Engineer: The target is an AlpA-family transcriptional regulator from Neisseriaceae, possibly just one domain of it. The binder is an antibody Fv.

Target sequence: MKQSETNDELLTPEDVAKMLCLSKRTVLERYAIRPDFPGRIAISKRKFWWKRSEVMIWLERNKEKRAAT

Starting heavy and light chains: VH: QVHLVQSGAEVKKPGASVKVSCKASGYTFTYYDIHWVRQAPGQRLEWMGWINSKDDLTRYSQKFQDRVTITRDTSASTAYMELSSLRSEDTAVYYCALTIYDPYPYEIAIWGQGTMVTVSS VL: DIVMTQSPDSLAVSLGERATINCKSSQNLFDVVFQRNLLAWYQQKPGQPPKLLFYWASNRASGVPDRFSGSGSGTDFTLTISSLQAEDVAVYYCHQSYSPSPTFGGGTKVEIK

Modelled complex:
């Protein structure tokens, strides 16, 4: 069951940094430029966001798989 | 299943440019990133750059950033790598390669057959 | 760039014996967001493109024989072939994807003694 889209918050680079416990620079230079990172919503080069739901899906996809037992 | 087919071998003179194509079949570029990697004879693999499939961002190796341009044509399912101002040391096999998001990690997993570019005077 | 140093440059091993290939990175490859070491191993036979053997240091790619194993963490990684077969003659590369600008090791050529 999907979460409601009405709860989907737009995250600034600083919001993502707080979420990941990283610096804003680290988010922008290590993760946001990765091909697998969510697509940004931008109105300019300096003003952009990401959907919280997409960042959370990205985190889930990158979880370490448990060893097959 | 994803399959990469590259353009044929090329012979170039110093100072010329070369543009290598890489056609993908079995999927769209929307979900994969495309890398270009070269290998001079008897030498190590050398990463040249990538293009992001989602928003067309590129990143180039510092060694090549002044001479390489990576582009894609989504309607043709084709990526391109252009290397300008060729020198004899650019003689190498040039590979295109893809990362796979699912079920594998975000590592390079699918490689084209390679394109030999020979630069000689 | 993150420098990837492989040792040895070449290795001759008798059929059925163990081959051990080492890879050292100039930076820690453990990514705290992914919770894994962003290191891969590739096999390259003459005239062929590289083939993925391991990802995340120790995770086996599809179709890779059980005699291959990957281990290590942080800056020190190992690829082991427990019982070398004739078809394992190749050059082996480590590769880091920790940086947005990935890099390869110099390669280790494995031959039959």
């Amino acid at each position: 069951m999907k979460q409601s889209e009405t709860n989907d918050e737009l995250l600034t680079p600083e919001d993502v940094a707080k979420m990941l416990c990283l610096s804003k620079r680290t988010v922008l230079e290590r993760y946001a430029i990765r091909p697998d990172f969510p697509g940004r919503i931008a109105i300019s080069k300096r003003k952009f966001w990401w959907k919280r739901s997409e960042v959370m899906i990205w985190l889930e996809r990158n979880k370490e798989k448990r060893a097959a037992t | 299943q994803v399959h990469l087919v590259q353009s044929g071998a090329e012979v170039k003179k110093p100072g010329a440019s070369v543009k290598v194509s890489c056609k993908a079949s079995g999927y769209t570029f929307t979900y994969y990133d495309i890398h270009w990697v070269r290998q001079a004879p008897g030498q190590r693999l050398e990463w040249m750059g990538w293009i992001n499939s989602k928003d067309d961002l590129t990143r180039y190796s510092q060694k090549f950033q002044d001479r390489v341009t990576i582009t894609r044509d989504t309607s043709a399912s084709t990526a391109y790598m252009e290397l300008s101002s060729l020198r004899s040391e650019d003689t190498a096999v040039y590979y295109c390669a893809l990362t796979i998001y699912d079920p594998y990690p975000y590592e390079i997993a699918i490689w084209g057959q390679g394109t030999m570019v020979t630069v000689s005077s | 760039d993150i420098v990837m140093t492989q040792s040895p440059d070449s290795l001759a091993v008798s059929l059925g014996e163990r081959a051990t290939i080492n890879c050292k990175s100039s930076q820690n490859l453990f990514d705290v967001v992914f919770q894994r070491n962003l290191l891969a191993w590739y096999q390259q036979k003459p005239g062929q493109p590289p083939k993925l053997l391991f990802y995340w240091a120790s995770n086996r790619a599809s179709g890779v024989p059980d005699r291959f194993s990957g281990s290590g963490s942080g800056t020190d990684f190992t690829l082991t072939i427990s019982s070398l077969q004739a078809e394992d003659v190749a050059v082996y590369y480590c590769h880091q994807s920790y940086s947005p600008s990935p890099t390869f090791g110099g390669g280790t050529k494995v031959e039959i003694k």

What is the site like?

Analyst: It spans helices and loops, mixing hydrophobic side chains with arginines and lysines. All structures and binding effects here are computed, not measured. Numbering runs sequentially along each chain. The starting design, our first parent, has no reliable pose on the target.

Engineer: What does light V32L+F34D+S99E do, in CDR-L1 and CDR-L3?

Analyst: It is predicted to impair binding. The swaps enlarge a hydrophobic side chain, remove a ring and add negative charge, but neither design docks convincingly, so contacts cannot explain the result.

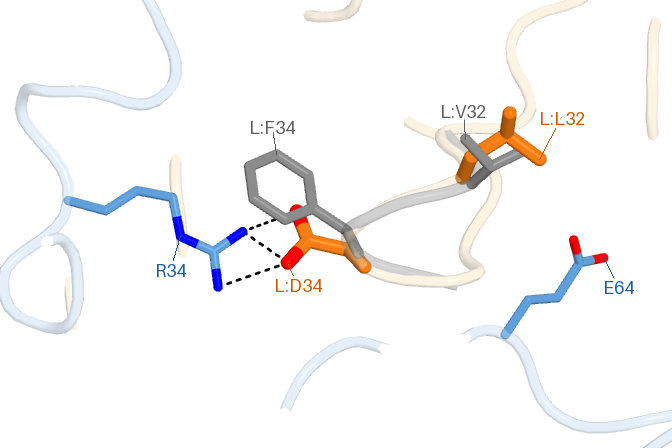
Light F34D and V32L near target R34 and E64, with the old binder laid onto the new pose; old side chains are gray, new ones orange and target residues blue. Throughout, dashed lines are the polar contacts of just the one model drawn; a bond that most other predictions lack is treated as absent in the text.

Engineer: And light D31M alone?

Analyst: It comes out behind in the prediction. Methionine removes a negative charge from CDR-L1, which might matter against a basic site, though the pose remains too uncertain to tell.

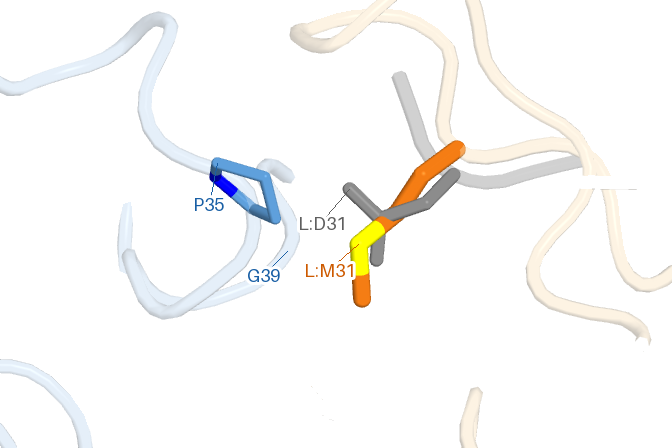
Light D31M near target P35 and G39, with the old binder laid onto the new pose.

Engineer: What about heavy N52F+K54M with light F34E?

Analyst: The combination is predicted to be deleterious. Polar CDR-H2 residues turn hydrophobic while a CDR-L1 ring turns acidic. With no dependable pose, I cannot separate their effects.

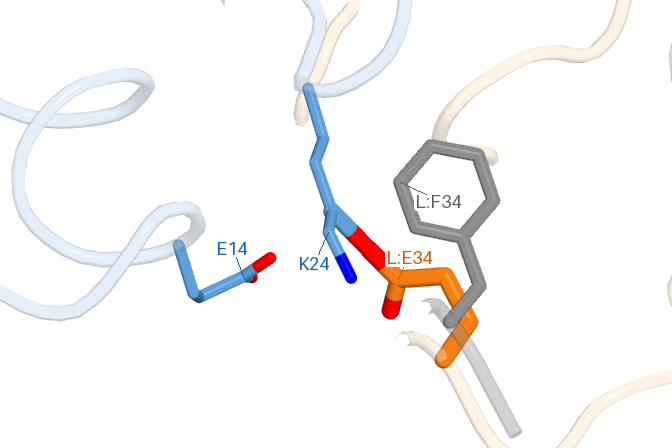
Light F34E near target E14 and K24, with the old binder laid onto the new pose.

Engineer: How does heavy N52I fare?

Analyst: It is predicted to impair binding. Isoleucine is close to asparagine in size but lacks its hydrogen-bonding amide. Again there are no trustworthy contacts to compare.

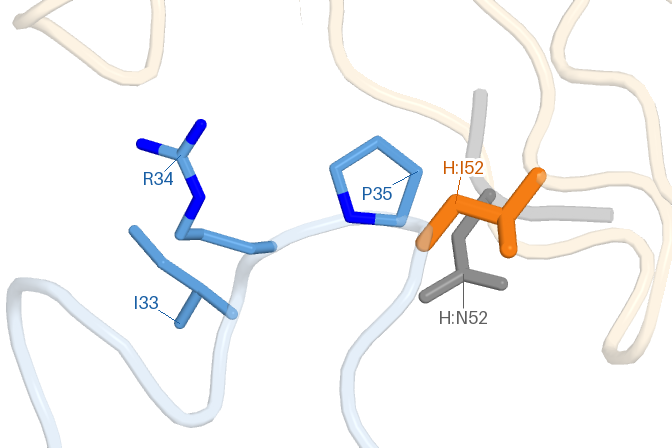
Heavy N52I with target I33, R34 and P35.

Engineer: What about heavy Y104L, in CDR-H3?

Analyst: It comes out ahead in the prediction and becomes the parent. The complex now has a credible pose, yet the leucine makes no lasting target contact. The gain may be indirect, perhaps through the loop's shape.

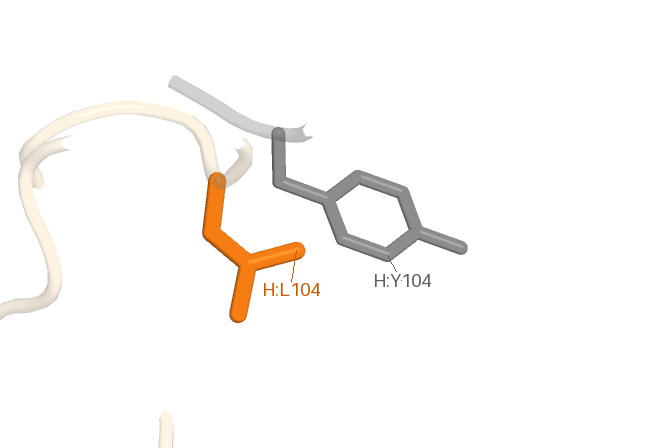
Heavy Y104L, with no target residue close enough to be drawn.

Engineer: On that parent, what does heavy Y31R+N52L+S53T do?

Analyst: It is predicted to be strongly deleterious, and the pose becomes unreliable. In the parent, heavy Y31 in CDR-H1 lies against target P35 and D36. Heavy N52 hydrogen-bonds to the backbone of target I33 and rests on P35, which heavy S53 only grazes. Leucine's side chain cannot make that bond, a plausible cause, though the other swaps may contribute.

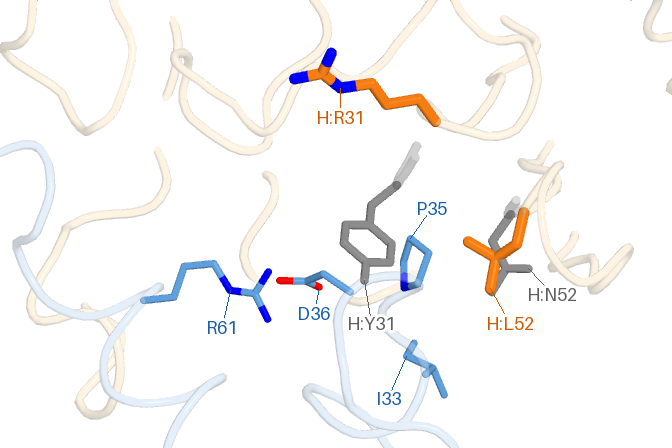
Heavy N52L and Y31R with target I33, P35, D36 and R61, the variant laid onto the earlier design's pose.

Engineer: And light D31G+W56Y+Y98H?

Analyst: That variant falls far behind in the prediction, with no clear pose. Light D31 forms a salt bridge with target R30 and both hydrogen-bonds to and leans on target Y31. Glycine offers no side chain for any of this. Light Y98 in CDR-L3 also holds target R30, by packing and a backbone hydrogen bond, while light W56 in CDR-L2 just brushes target R66. A weakened grip on R30 is a reasonable guess.

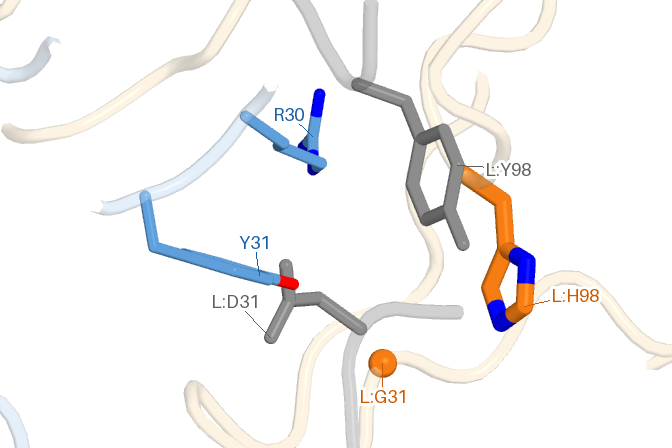
Light D31G and Y98H with target R30 and Y31.

Engineer: What does heavy N52Q do by itself?

Analyst: It is predicted to impair binding severely, and the docking becomes uncertain. Glutamine keeps the amide but adds a carbon. I infer that reaching the backbone of target I33 while fitting against P35 takes asparagine's length as well as its polarity.

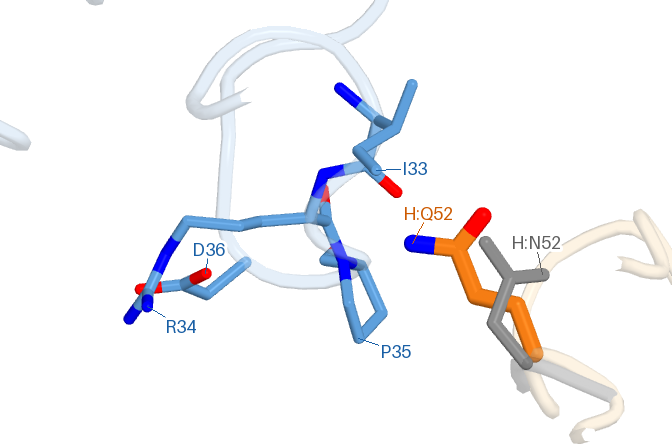
Heavy N52Q with target I33, R34, P35 and D36, the variant laid onto the earlier design's pose.

Engineer: How about heavy L57V+D102E with light F34Q?

Analyst: It comes out far behind in the prediction and has no dependable pose. The swaps shorten heavy L57, which contacts target I33, and lengthen heavy D102, which pairs with target R61. They also remove the light F34 ring from among target Y31, R34, W58 and N62. Glutamine probably suits that aromatic patch poorly, but its effect is not isolated.

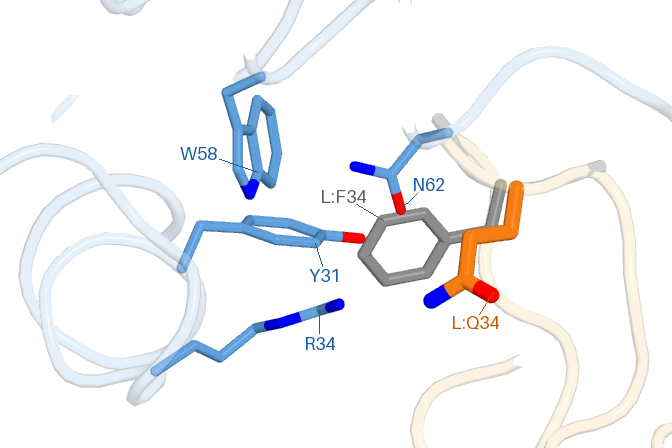
Light F34Q with target Y31, R34, W58 and N62.

Engineer: And heavy S53T with light V33F+F34T?

Analyst: The set is predicted to be highly deleterious, leaving the pose unresolved. Light V33 and F34 both sit against target Y31 and W58, so moving the ring back one position could crowd one spot and empty the other. Heavy S53T alters only a glancing contact with target P35.

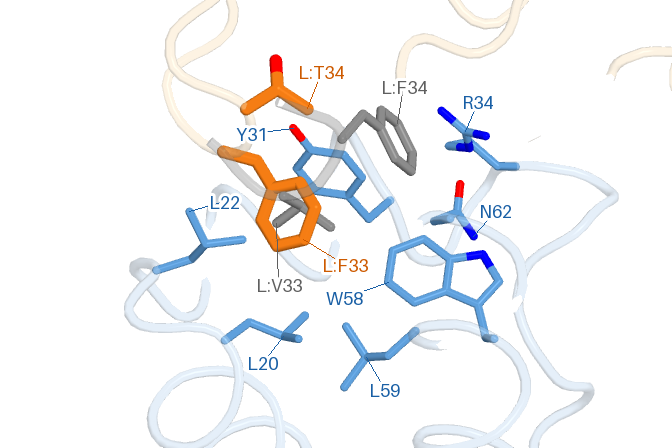
Light V33F and F34T with target L20, L22, Y31, R34, W58, L59 and N62.

Engineer: What about heavy I34V, in CDR-H1?

Analyst: Binding is predicted to be greatly impaired, and no firm pose remains. The isoleucine has no persistent target contact, so the interface does not explain this. It may support the loop from within the antibody.

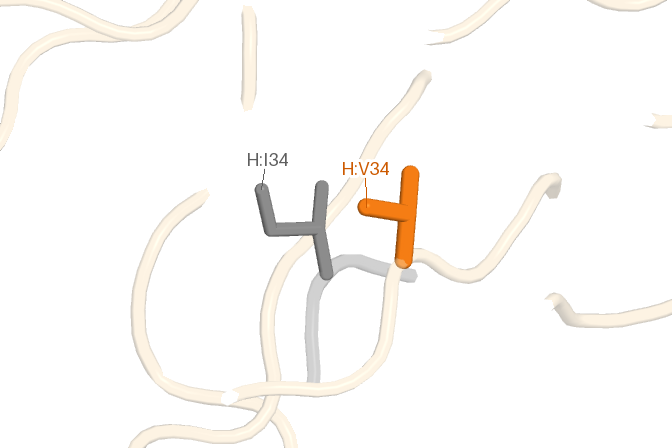
Heavy I34V, with no target residue close enough to be drawn.

Engineer: What happens with heavy Y32M+D102Y and light V33I?

Analyst: The variant comes out behind in the prediction. Light I33 keeps target Y31 and W58 and also reaches L22. However, heavy Y102 loses the salt bridge to target R61, and heavy M32 loses a faint touch on target P35. Heavy K54 and Y101 also stop resting on target P35 and R34, respectively. These losses seem to outweigh the added hydrophobic contact.

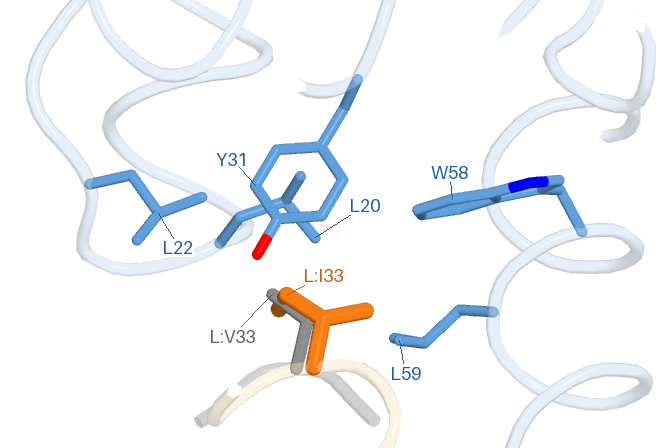
Light V33I with target L20, L22, Y31, W58 and L59.

Engineer: And heavy D33E+K54E+Y106F?

Analyst: It is predicted to be strongly deleterious, with no convincing pose. Heavy D33 and K54 both lie against target P35, and K54 hydrogen-bonds to the backbone of target F37. Glutamate cannot donate that bond and brings negative charge near target D36, which may explain the drop. Heavy Y106 has no regular target contact to lose.

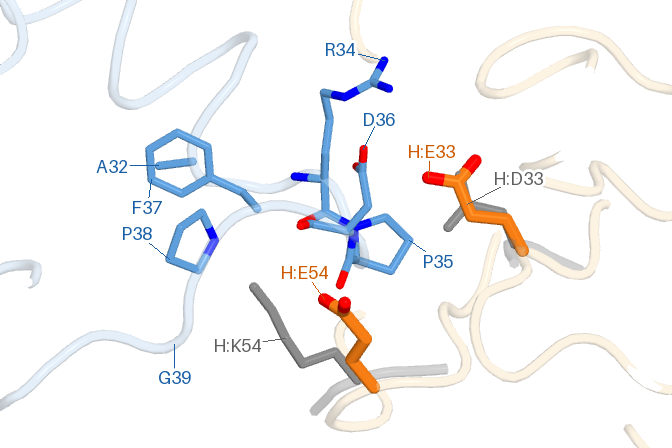
Heavy K54E and D33E with target A32 and R34 through G39, the variant laid onto the earlier design's pose.

Engineer: How does heavy Y106P+A109V with light P100S do?

Analyst: It is predicted to improve binding, and all three swaps carry forward. Neither CDR-H3 position holds the target before or after. In CDR-L3, the proline's packing against target I33 gives way to serine's slight contact with E29 and I33. Elsewhere, heavy K54 gains a hydrogen bond to the backbone of target P38, and light R36 gains one to target T69. The loops may settle differently, but no single swap can take the credit.

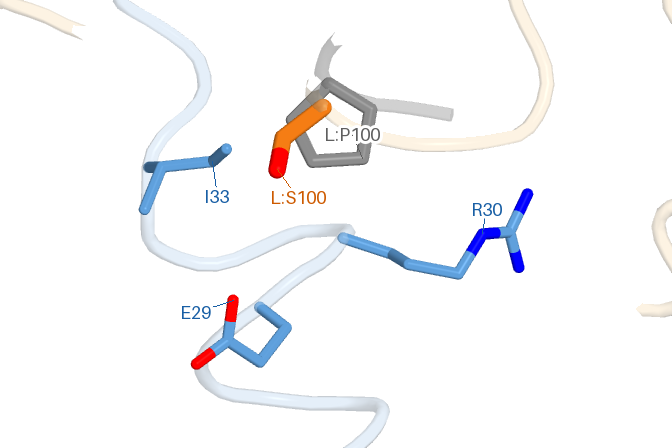
Light P100S with target E29, R30 and I33.

Engineer: What about heavy Y32D+N52F with light Q35D?

Analyst: This lands far behind the new parent in the prediction, without a reliable pose. Phenylalanine cannot reproduce the heavy N52 bond to target I33, consistent with the other swaps there. Aspartates also replace heavy Y32, which skims target P35, and light Q35, which rests on target R66, so the cause may be shared.

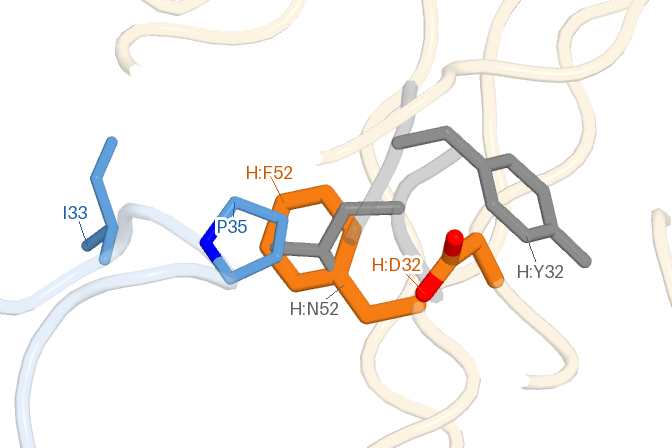
Heavy N52F and Y32D with target I33 and P35.

Engineer: And heavy Y31N+D33T+P105Y?

Analyst: The set is predicted to be beneficial and becomes the parent. Heavy N31 still meets target P35 and D36, so a ring appears unnecessary there, and heavy T33 grazes P35 as the aspartate did. Heavy Y105 makes a backbone hydrogen bond to target K65, where proline had no steady contact. Heavy E107 gains a salt bridge with target R34, heavy P103 meets target R61, and heavy K54 bonds to the backbone of target A32. Removing the proline may let CDR-H3 fit more closely, though that swap is not isolated.

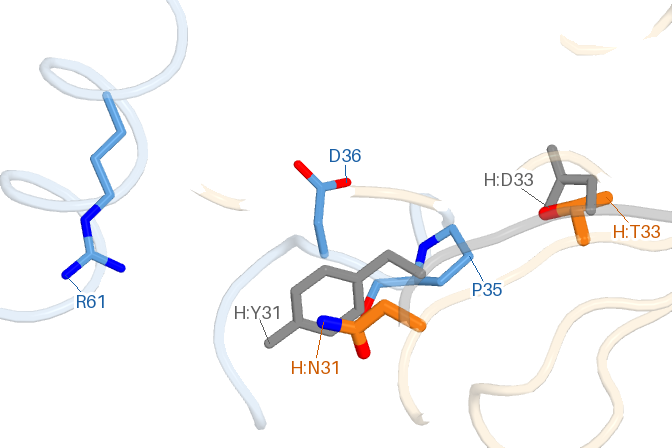
Heavy Y31N and D33T with target P35, D36 and R61.

Engineer: What does heavy P103I with light V32P+L38D do?

Analyst: It comes out ahead in the prediction and is kept. In CDR-L1, leucine hardly reached target R30, whereas light D38 forms a salt bridge with it. Light P32 brushes target Y31 as well as L22, and light V33 shifts from target W58 to L20 and L22. Heavy position 103 trades packing against target R61 for a backbone hydrogen bond to K65, which heavy Y101 also gains. The heavy E107 salt bridge and the heavy K54 bond to target P38 disappear. Pairing another acid with R30 plausibly helps, but the gain belongs to the whole set.

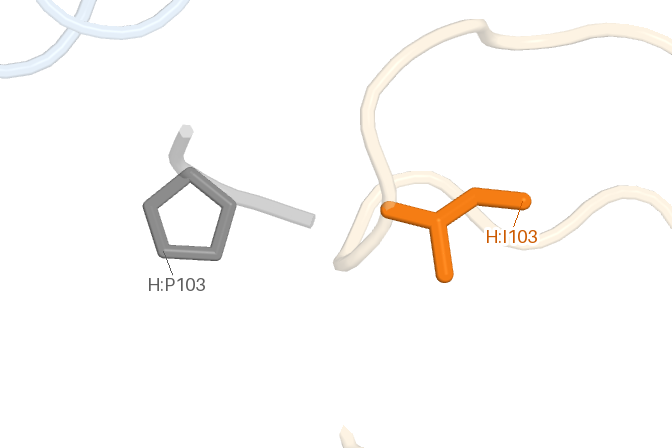
Heavy P103I, with the old binder laid onto the new pose and no target residue close enough to be drawn.

Engineer: Which design is best overall?

Analyst: That last variant, which is predicted to bind far better than the start and has a confidently modelled interface. It carries heavy Y31N+D33T+P103I+Y104L+P105Y+Y106P+A109V and light V32P+L38D+P100S.

Final sequences: VH: QVHLVQSGAEVKKPGASVKVSCKASGYTFTNYTIHWVRQAPGQRLEWMGWINSKDDLTRYSQKFQDRVTITRDTSASTAYMELSSLRSEDTAVYYCALTIYDILYPEIVIWGQGTMVTVSS VL: DIVMTQSPDSLAVSLGERATINCKSSQNLFDPVFQRNDLAWYQQKPGQPPKLLFYWASNRASGVPDRFSGSGSGTDFTLTISSLQAEDVAVYYCHQSYSSSPTFGGGTKVEIK

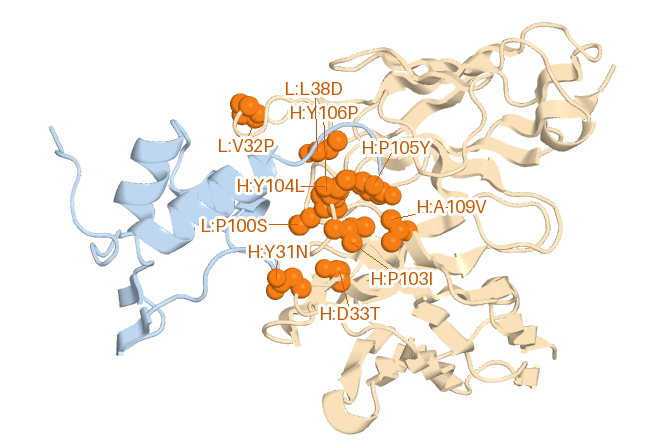
The whole final complex, with the target pale blue, the binder pale orange and side chains that differ from the start as orange spheres.

Engineer: So what does this target want from a binder?

Analyst: The predictions favor acids at light 31 and 38 around target R30, with light Y98 alongside. They favor a compact hydrophobic residue at light 33 against target L20, L22 and Y31, and phenylalanine at light 34 against target Y31, W58 and L59. Light R36 bonds to the backbone of target N62, and light W56 covers target K65 and R66.

For the target loop from I33 to F37, they favor heavy N52 and K54 as hydrogen-bond partners for its backbone, hydrophobic heavy W50 and L57 against I33, and heavy N31 and Y101 against P35 and D36. Heavy Y101 and I103 hold target K65 through backbone hydrogen bonds.

The predictions argue most clearly against replacing heavy N52, even with glutamine, removing the acid at light 31, or trimming heavy I34. Polar residues at light 34 and an acid at heavy 54 also look unfavorable, though they appear only alongside other swaps.